# Fitting a nanobody to the helices and loops of an acylphosphatase

How does a binder cover a surface that is oily in one spot and charged in the next? This site on an acylphosphatase from Desulfurococcales mixes aromatic rings, prolines and aliphatic side chains with glutamates and arginines. Burying the nonpolar groups generally pays, while burying a polar group without a partner costs.

The target sequence: MPPGELVRARIRVRGLVQGVFFRATMKEVADQLGVSGWVRNLPDGSVEAVVEGERQRVEELIKWAHRGPPAARVEAVEVEWEPYKGEFKGFKIKYY

The starting nanobody: QVQLQESGGGLVQAGGSLRLSCAASGTKIANYIVGWYRQAPGKERELVAGIASKGFAEYADSVKGRFTISRDNAKNTVYLQMNSLKPEDTAVYYCAVFRITYGPGGGAGYYWGQGTQVTVSS

Numbering runs sequentially along each chain, not by an antibody scheme. All structures and changes in binding here are computed, not measured. Every change is made in the binder, and each variant is compared with the parent sequence, the best design up to that point.

## 1. N31R and G50D

Is the nanobody a worse binder after N31R and G50D?

Result: Yes, it is predicted to bind far worse. In the parent sequence, Asn31 in CDR1 only grazes the target's Glu28 and Gln32, and Gly50 in CDR2 grazes its Phe21. The variant cannot be placed reliably. Both changes add bulk and charge, and we cannot separate their effects.

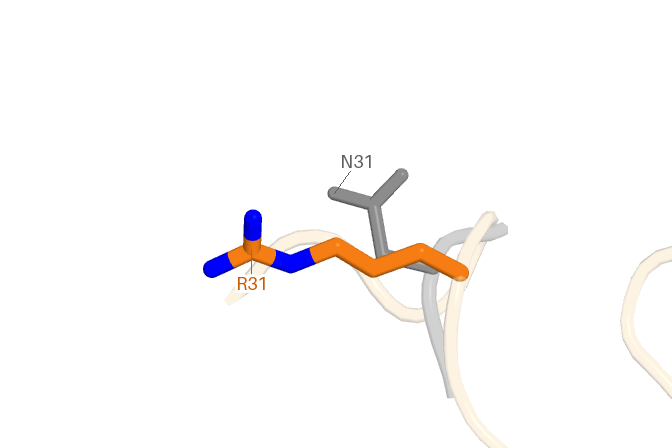
N31R is laid onto the parent's pose, old side chain gray and new one orange, with no target residue (blue in the close-ups) near enough to be drawn. In every panel, a dashed line is a polar contact in that particular model; the text follows the consensus of the predictions, so the two can differ.

## 2. A52Y

Would A52Y tighten or loosen the grip on the target?

Result: Loosen it greatly, the prediction says. Ala52 in CDR2 sits just within reach of the target's Phe21 and Glu28. With tyrosine, no dependable pose emerges, probably because the ring exceeds the space available.

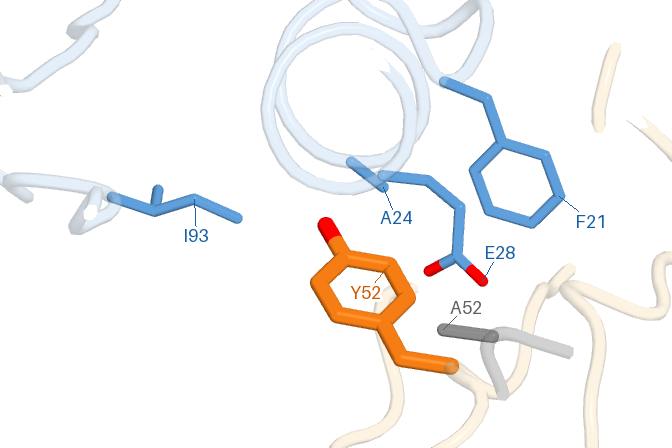
A52Y is shown with target Phe21, Ala24, Glu28 and Ile93.

## 3. E58Y and I100L

What is the net effect of E58Y with I100L?

Result: Essentially no net effect is predicted. In CDR2, Tyr58 gives up glutamate's salt bridge to target Arg23, keeps Phe21, and reaches Ala24 and Ile93. In CDR3, Leu100 still lies against target Val29 and Leu33, and trades packing against Gln32 for a backbone hydrogen bond. Gains and losses may cancel, and the parent sequence stays.

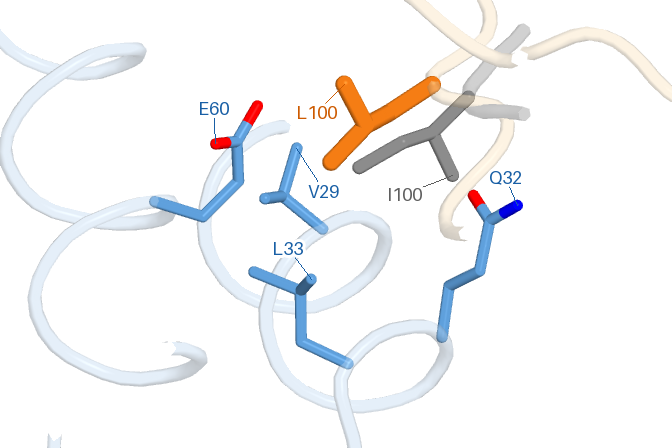
I100L is shown with target Val29, Gln32, Leu33 and Glu60.

## 4. E58M

Does E58M give the target a stronger partner?

Result: No, a weaker one is predicted. Glu58 rests against target Phe21 and pairs with Arg23, whereas the methionine variant has no trustworthy pose. Perhaps methionine forfeits the charge pair without supplying the broad surface that tyrosine offers.

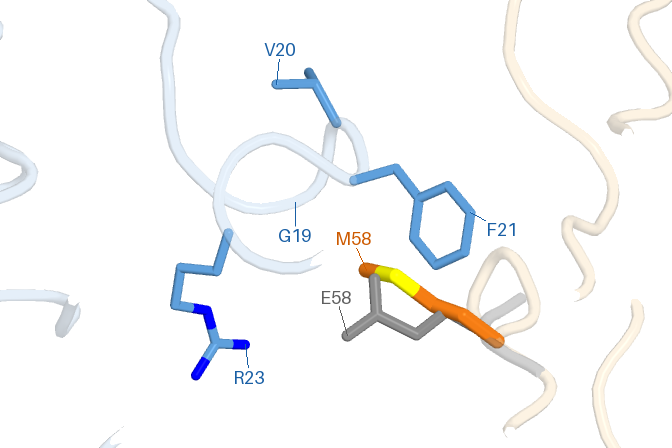
E58M is shown with target Gly19, Val20, Phe21 and Arg23.

## 5. I33V and Y102S

Would you keep or drop the variant carrying I33V and Y102S?

Result: Drop it; predicted binding suffers badly. Ile33 in CDR1 meets the target's Phe21, Thr25 and Glu28, while Tyr102 in CDR3 covers its Leu33 and Arg57. Shrinking both leaves no convincing pose. Lost nonpolar surface is a plausible cause, but this pair cannot tell us which position matters.

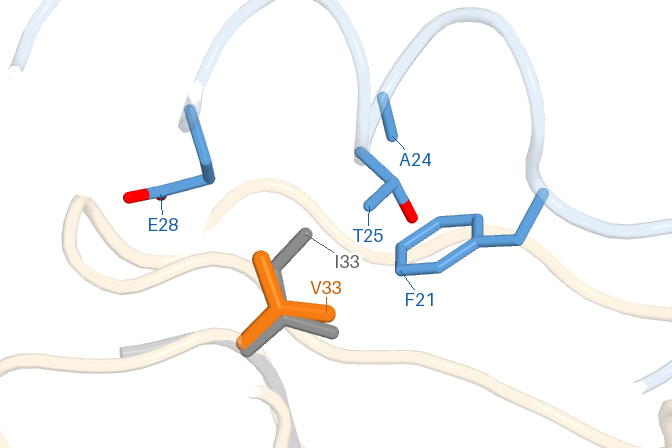
I33V is shown with target Phe21, Ala24, Thr25 and Glu28.

## 6. S53T and F56V

Would a variant with S53T and F56V be preferred for engaging the target?

Result: Yes, it is predicted to bind better, and it becomes the parent sequence. In CDR2, Thr53 keeps serine's hydrogen bonds to target Glu28 and adds packing against it. Val56 retains little of phenylalanine's contact with target Phe21. Elsewhere, the binder's Leu47 reaches Gly19, Ala96 reaches Pro70, and Tyr37 moves from Pro70 to Ala71, while Ile100 slips off Gln32 and Leu33. Neither change can yet claim the credit.

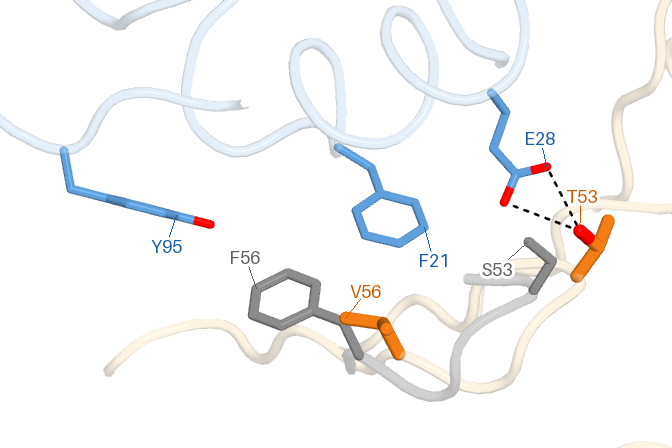
S53T and F56V are shown with target Phe21, Glu28 and Tyr95.

## 7. T53S

Is the nanobody a worse binder after T53S, with Val56 left in place?

Result: Yes, it is predicted to bind worse. Serine preserves the hydrogen bonds to target Glu28 but loses the packing, and the binder's Ala96 and Phe98 leave target Pro70. This isolates threonine's methyl group, which appears to help seat the loop. Thr53 stays.

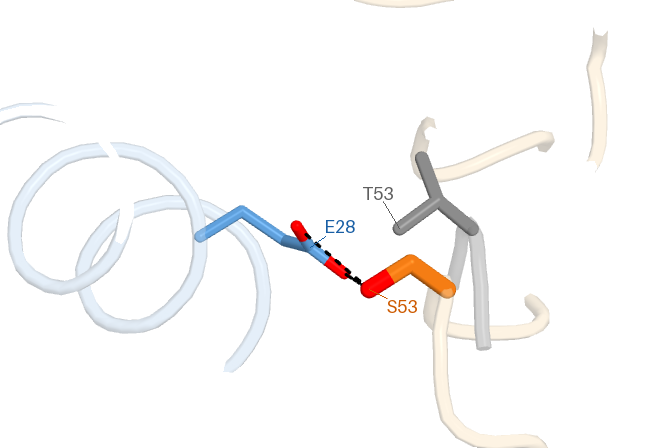
T53S is shown with target Glu28.

## 8. A52T

Would A52T tighten or loosen the grip?

Result: Tighten it greatly, by prediction, so Thr52 is carried forward. Where alanine only brushes target Glu28, threonine settles against it, and the binder's Ile100 regains target Gln32. A small branched side chain seems to fill a space that tyrosine overfills.

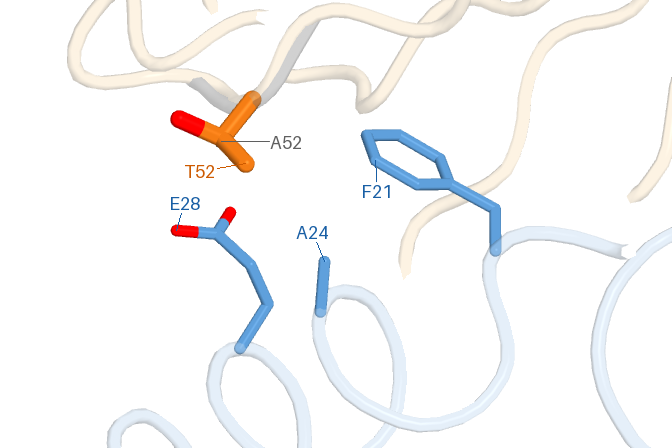
A52T is shown with target Phe21, Ala24 and Glu28.

## 9. T52S

What is the net effect of T52S?

Result: A net loss in predicted binding. Serine keeps the hydroxyl, yet threonine's close contact with target Glu28 fades to a glancing one. As at position 53, the methyl group seems to matter.

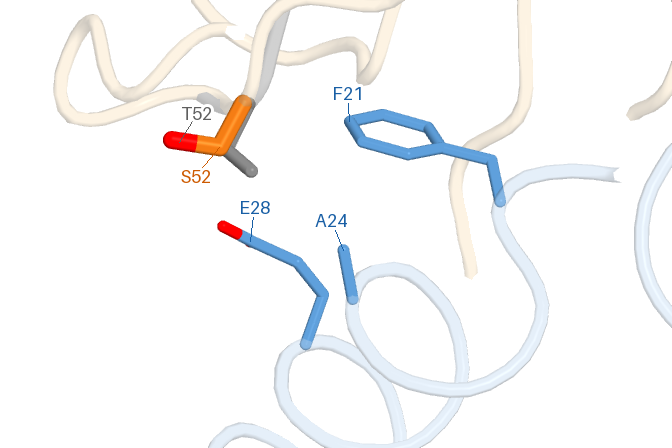
T52S is shown with target Phe21, Ala24 and Glu28.

## 10. Y110N

Does Y110N give the target a stronger partner?

Result: No, a much weaker one is expected. Tyr110 in CDR3 lies along the target's Arg67, Pro69 and Pro70, and hydrogen-bonds to Trp64 and the backbone of Gly68. Asparagine keeps only Pro70, and the binder's Phe98 loses target Val29. The amide is probably too short to replace either the ring or its hydroxyl.

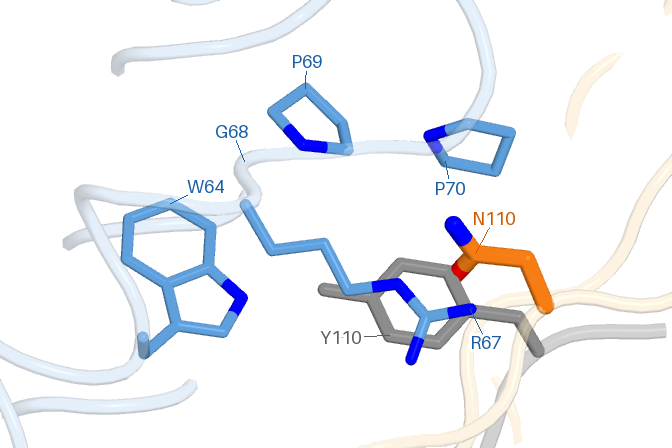
Y110N is shown with target Trp64, Arg67, Gly68, Pro69 and Pro70.

## 11. G50E

Would you keep or drop the G50E variant?

Result: Drop it; predicted binding falls steeply. Gly50 lies at the edge of target Phe21, and glutamate there leaves no reliable pose. Crowding or a buried charge could be responsible, and either would also fit the earlier variant containing Asp50.

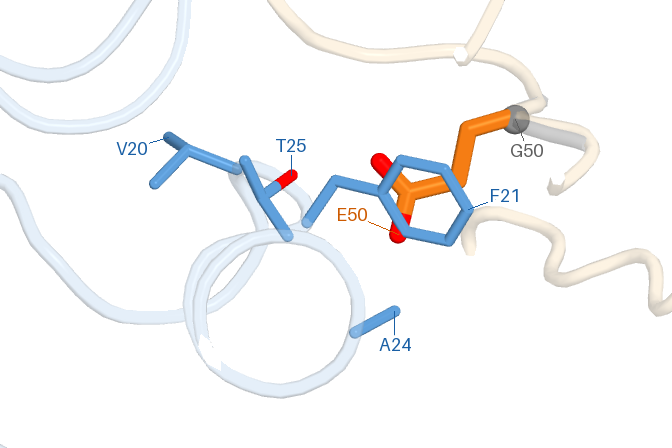
G50E is laid onto the parent's pose, with target Val20, Phe21, Ala24 and Thr25.

## 12. I33T and Y110F

Would a variant with I33T and Y110F be preferred over the parent sequence?

Result: No, the parent is predicted to bind far better. Threonine puts a hydroxyl where Ile33 meets target Phe21, Thr25 and Glu28. Phenylalanine removes the hydroxyl available for Tyr110's hydrogen bonds to the target. The complex cannot be modelled with confidence, and either change could be the cause.

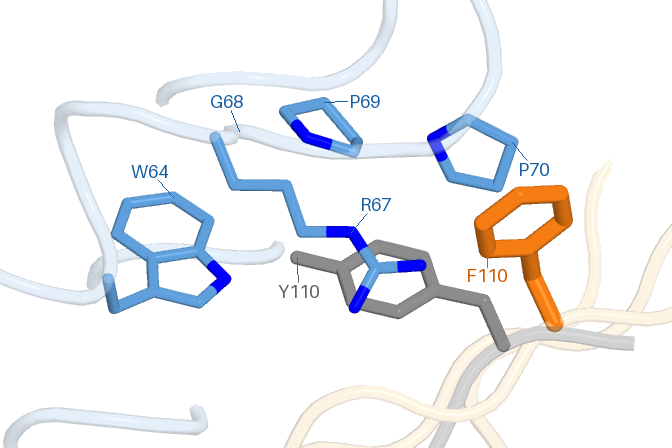
Y110F is shown with target Trp64, Arg67, Gly68, Pro69 and Pro70.

## 13. F98N

Is the nanobody a worse binder after F98N?

Result: Yes, far worse in the prediction. Phe98 in CDR3 nestles among the target's Thr25, Val29, Trp64 and Pro70. With asparagine, no credible pose remains. A small polar amide presumably leaves this largely nonpolar hollow unfilled.

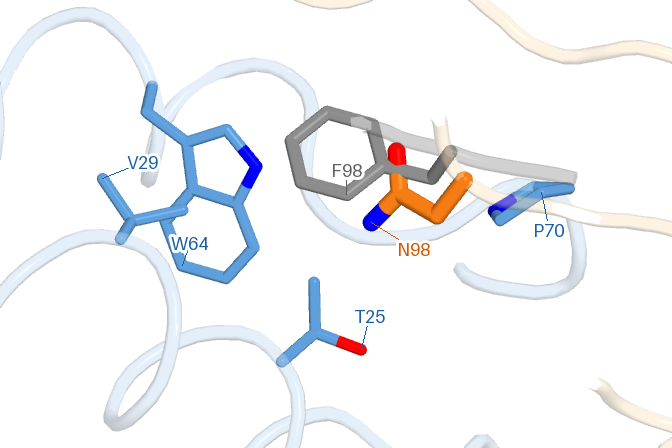
F98N is shown with target Thr25, Val29, Trp64 and Pro70.

## 14. Y102F

Would Y102F tighten or loosen the grip?

Result: Likely neither; predicted binding is about the same. Tyr102 lies against target Leu33 and Arg57. Phenylalanine keeps Leu33 and exchanges Arg57 for Val29, Gln32 and Glu60, while the binder's Ile100 loses Gln32. The hydroxyl looks dispensable, though the parent sequence keeps its tyrosine.

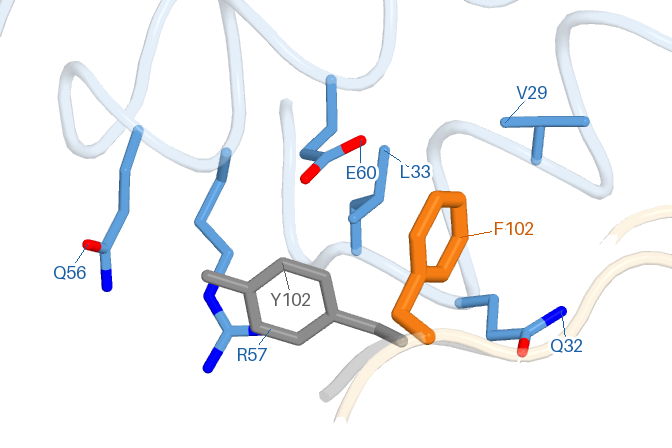
Y102F is shown with target Val29, Gln32, Leu33, Gln56, Arg57 and Glu60.

## 15. I33V

What is the net effect of I33V on its own?

Result: A net gain in predicted binding, so Val33 joins the parent sequence. Valine keeps target Phe21 and Glu28 but releases Thr25, and the binder's framework Tyr37 gains a hydrogen bond to the backbone of target Pro70. The shorter side chain may let the surfaces settle together. This casts suspicion on Y102S in variant 5, although CDR2 has changed since then.

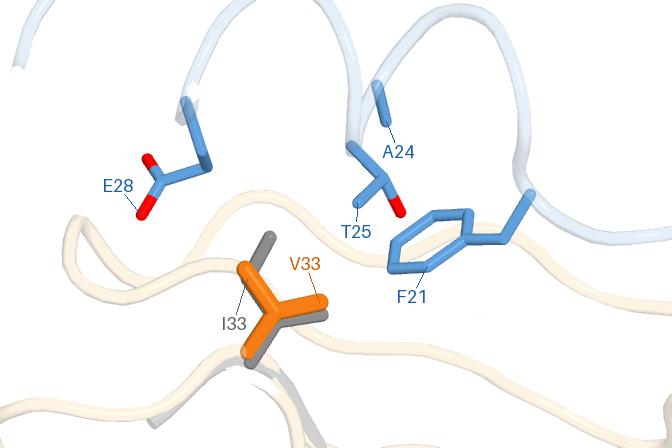
I33V is shown with target Phe21, Ala24, Thr25 and Glu28.

## 16. V97W

Does V97W give the target a stronger partner?

Result: No, a far weaker one is predicted. Val97, at the base of CDR3, only skims target Pro70, and tryptophan makes no lasting target contact. The binder's Thr52 loses Phe21, Tyr102 loses Arg57, and Ile100 exchanges Gln32 for Trp64. The bulk probably acts indirectly, by displacing its neighbors.

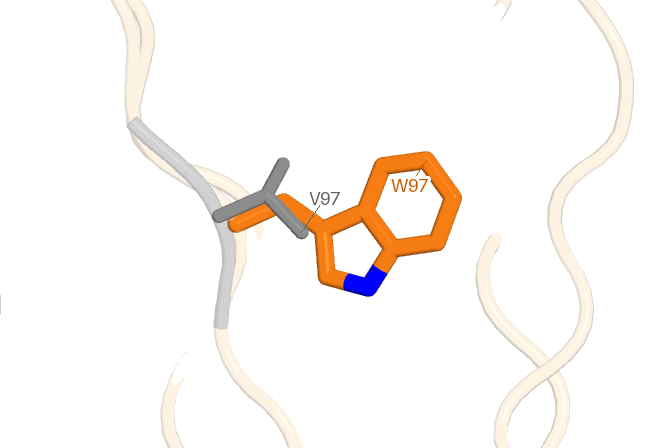
V97W is shown, with no target residue near enough to be drawn.

## 17. E58K and F98R

Would you keep or drop the variant carrying E58K and F98R?

Result: Drop it; predicted binding suffers severely, and no dependable pose is found. Lysine reverses the charge of Glu58, which now just rests against target Phe21. Arginine brings a charge to Phe98's nonpolar hollow. The latter fits the asparagine result, but these changes are not tested separately.

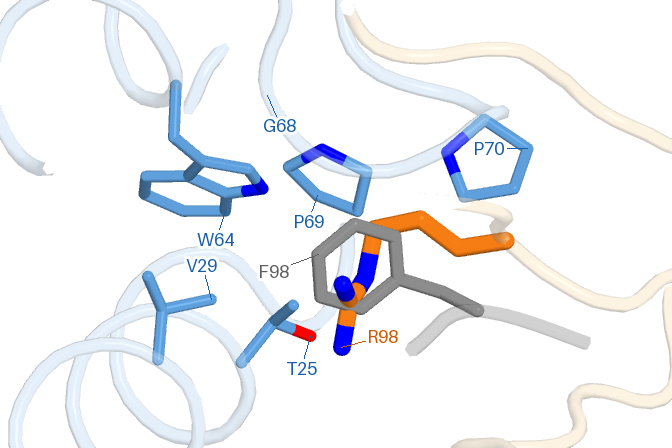
F98R is shown with target Thr25, Val29, Trp64, Gly68, Pro69 and Pro70.

## 18. G50Q

Would the G50Q variant be preferred for engaging the target?

Result: No, the parent sequence is predicted to bind far better. Glutamine in place of Gly50, beside target Phe21, again prevents a reliable placement. Because glutamine is neutral, charge alone cannot explain the results at this position, and lack of room is the likelier common cause.

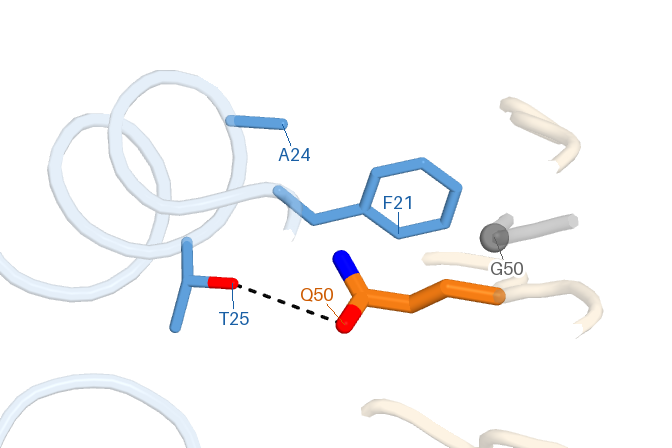
G50Q is shown with target Phe21, Ala24 and Thr25.

## What this target wants from a binder

The best design comes from variant 15 and carries I33V, A52T, S53T and F56V. Its modelled interface is confident, and it is predicted to bind far better than the starting nanobody.

Its sequence: QVQLQESGGGLVQAGGSLRLSCAASGTKIANYVVGWYRQAPGKERELVAGITTKGVAEYADSVKGRFTISRDNAKNTVYLQMNSLKPEDTAVYYCAVFRITYGPGGGAGYYWGQGTQVTVSS

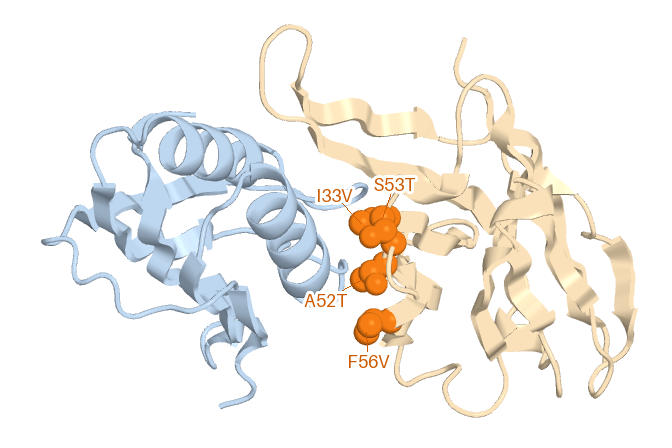
The whole final complex is shown, target pale blue and binder pale orange, with side chains that differ from the start as orange spheres.

Around the target's Phe21 and Glu28, the predictions favor small branched side chains: valine at binder position 33 and threonine at 52 and 53, with Thr53 hydrogen-bonding to Glu28. Val56 comes along without a separately demonstrated benefit. Glu58 also touches Phe21, though its starting salt bridge is absent from the final model.

In CDR3, they favor rings. Phe98 fills the hollow by target Val29 and Trp64, Tyr110 combines proline packing with hydrogen bonds, and position 102 accepts tyrosine or phenylalanine against Leu33. The framework contributes too, with Leu47 against target residues 19 to 21, and Tyr37 and Trp112 against Pro70 and Ala71.

The predictions disfavor replacing Gly50 with a larger polar residue, putting a bulky ring at 52 or 97, trimming either threonine to serine, placing methionine at 58, and exchanging the rings at 98 or 110 for a small amide.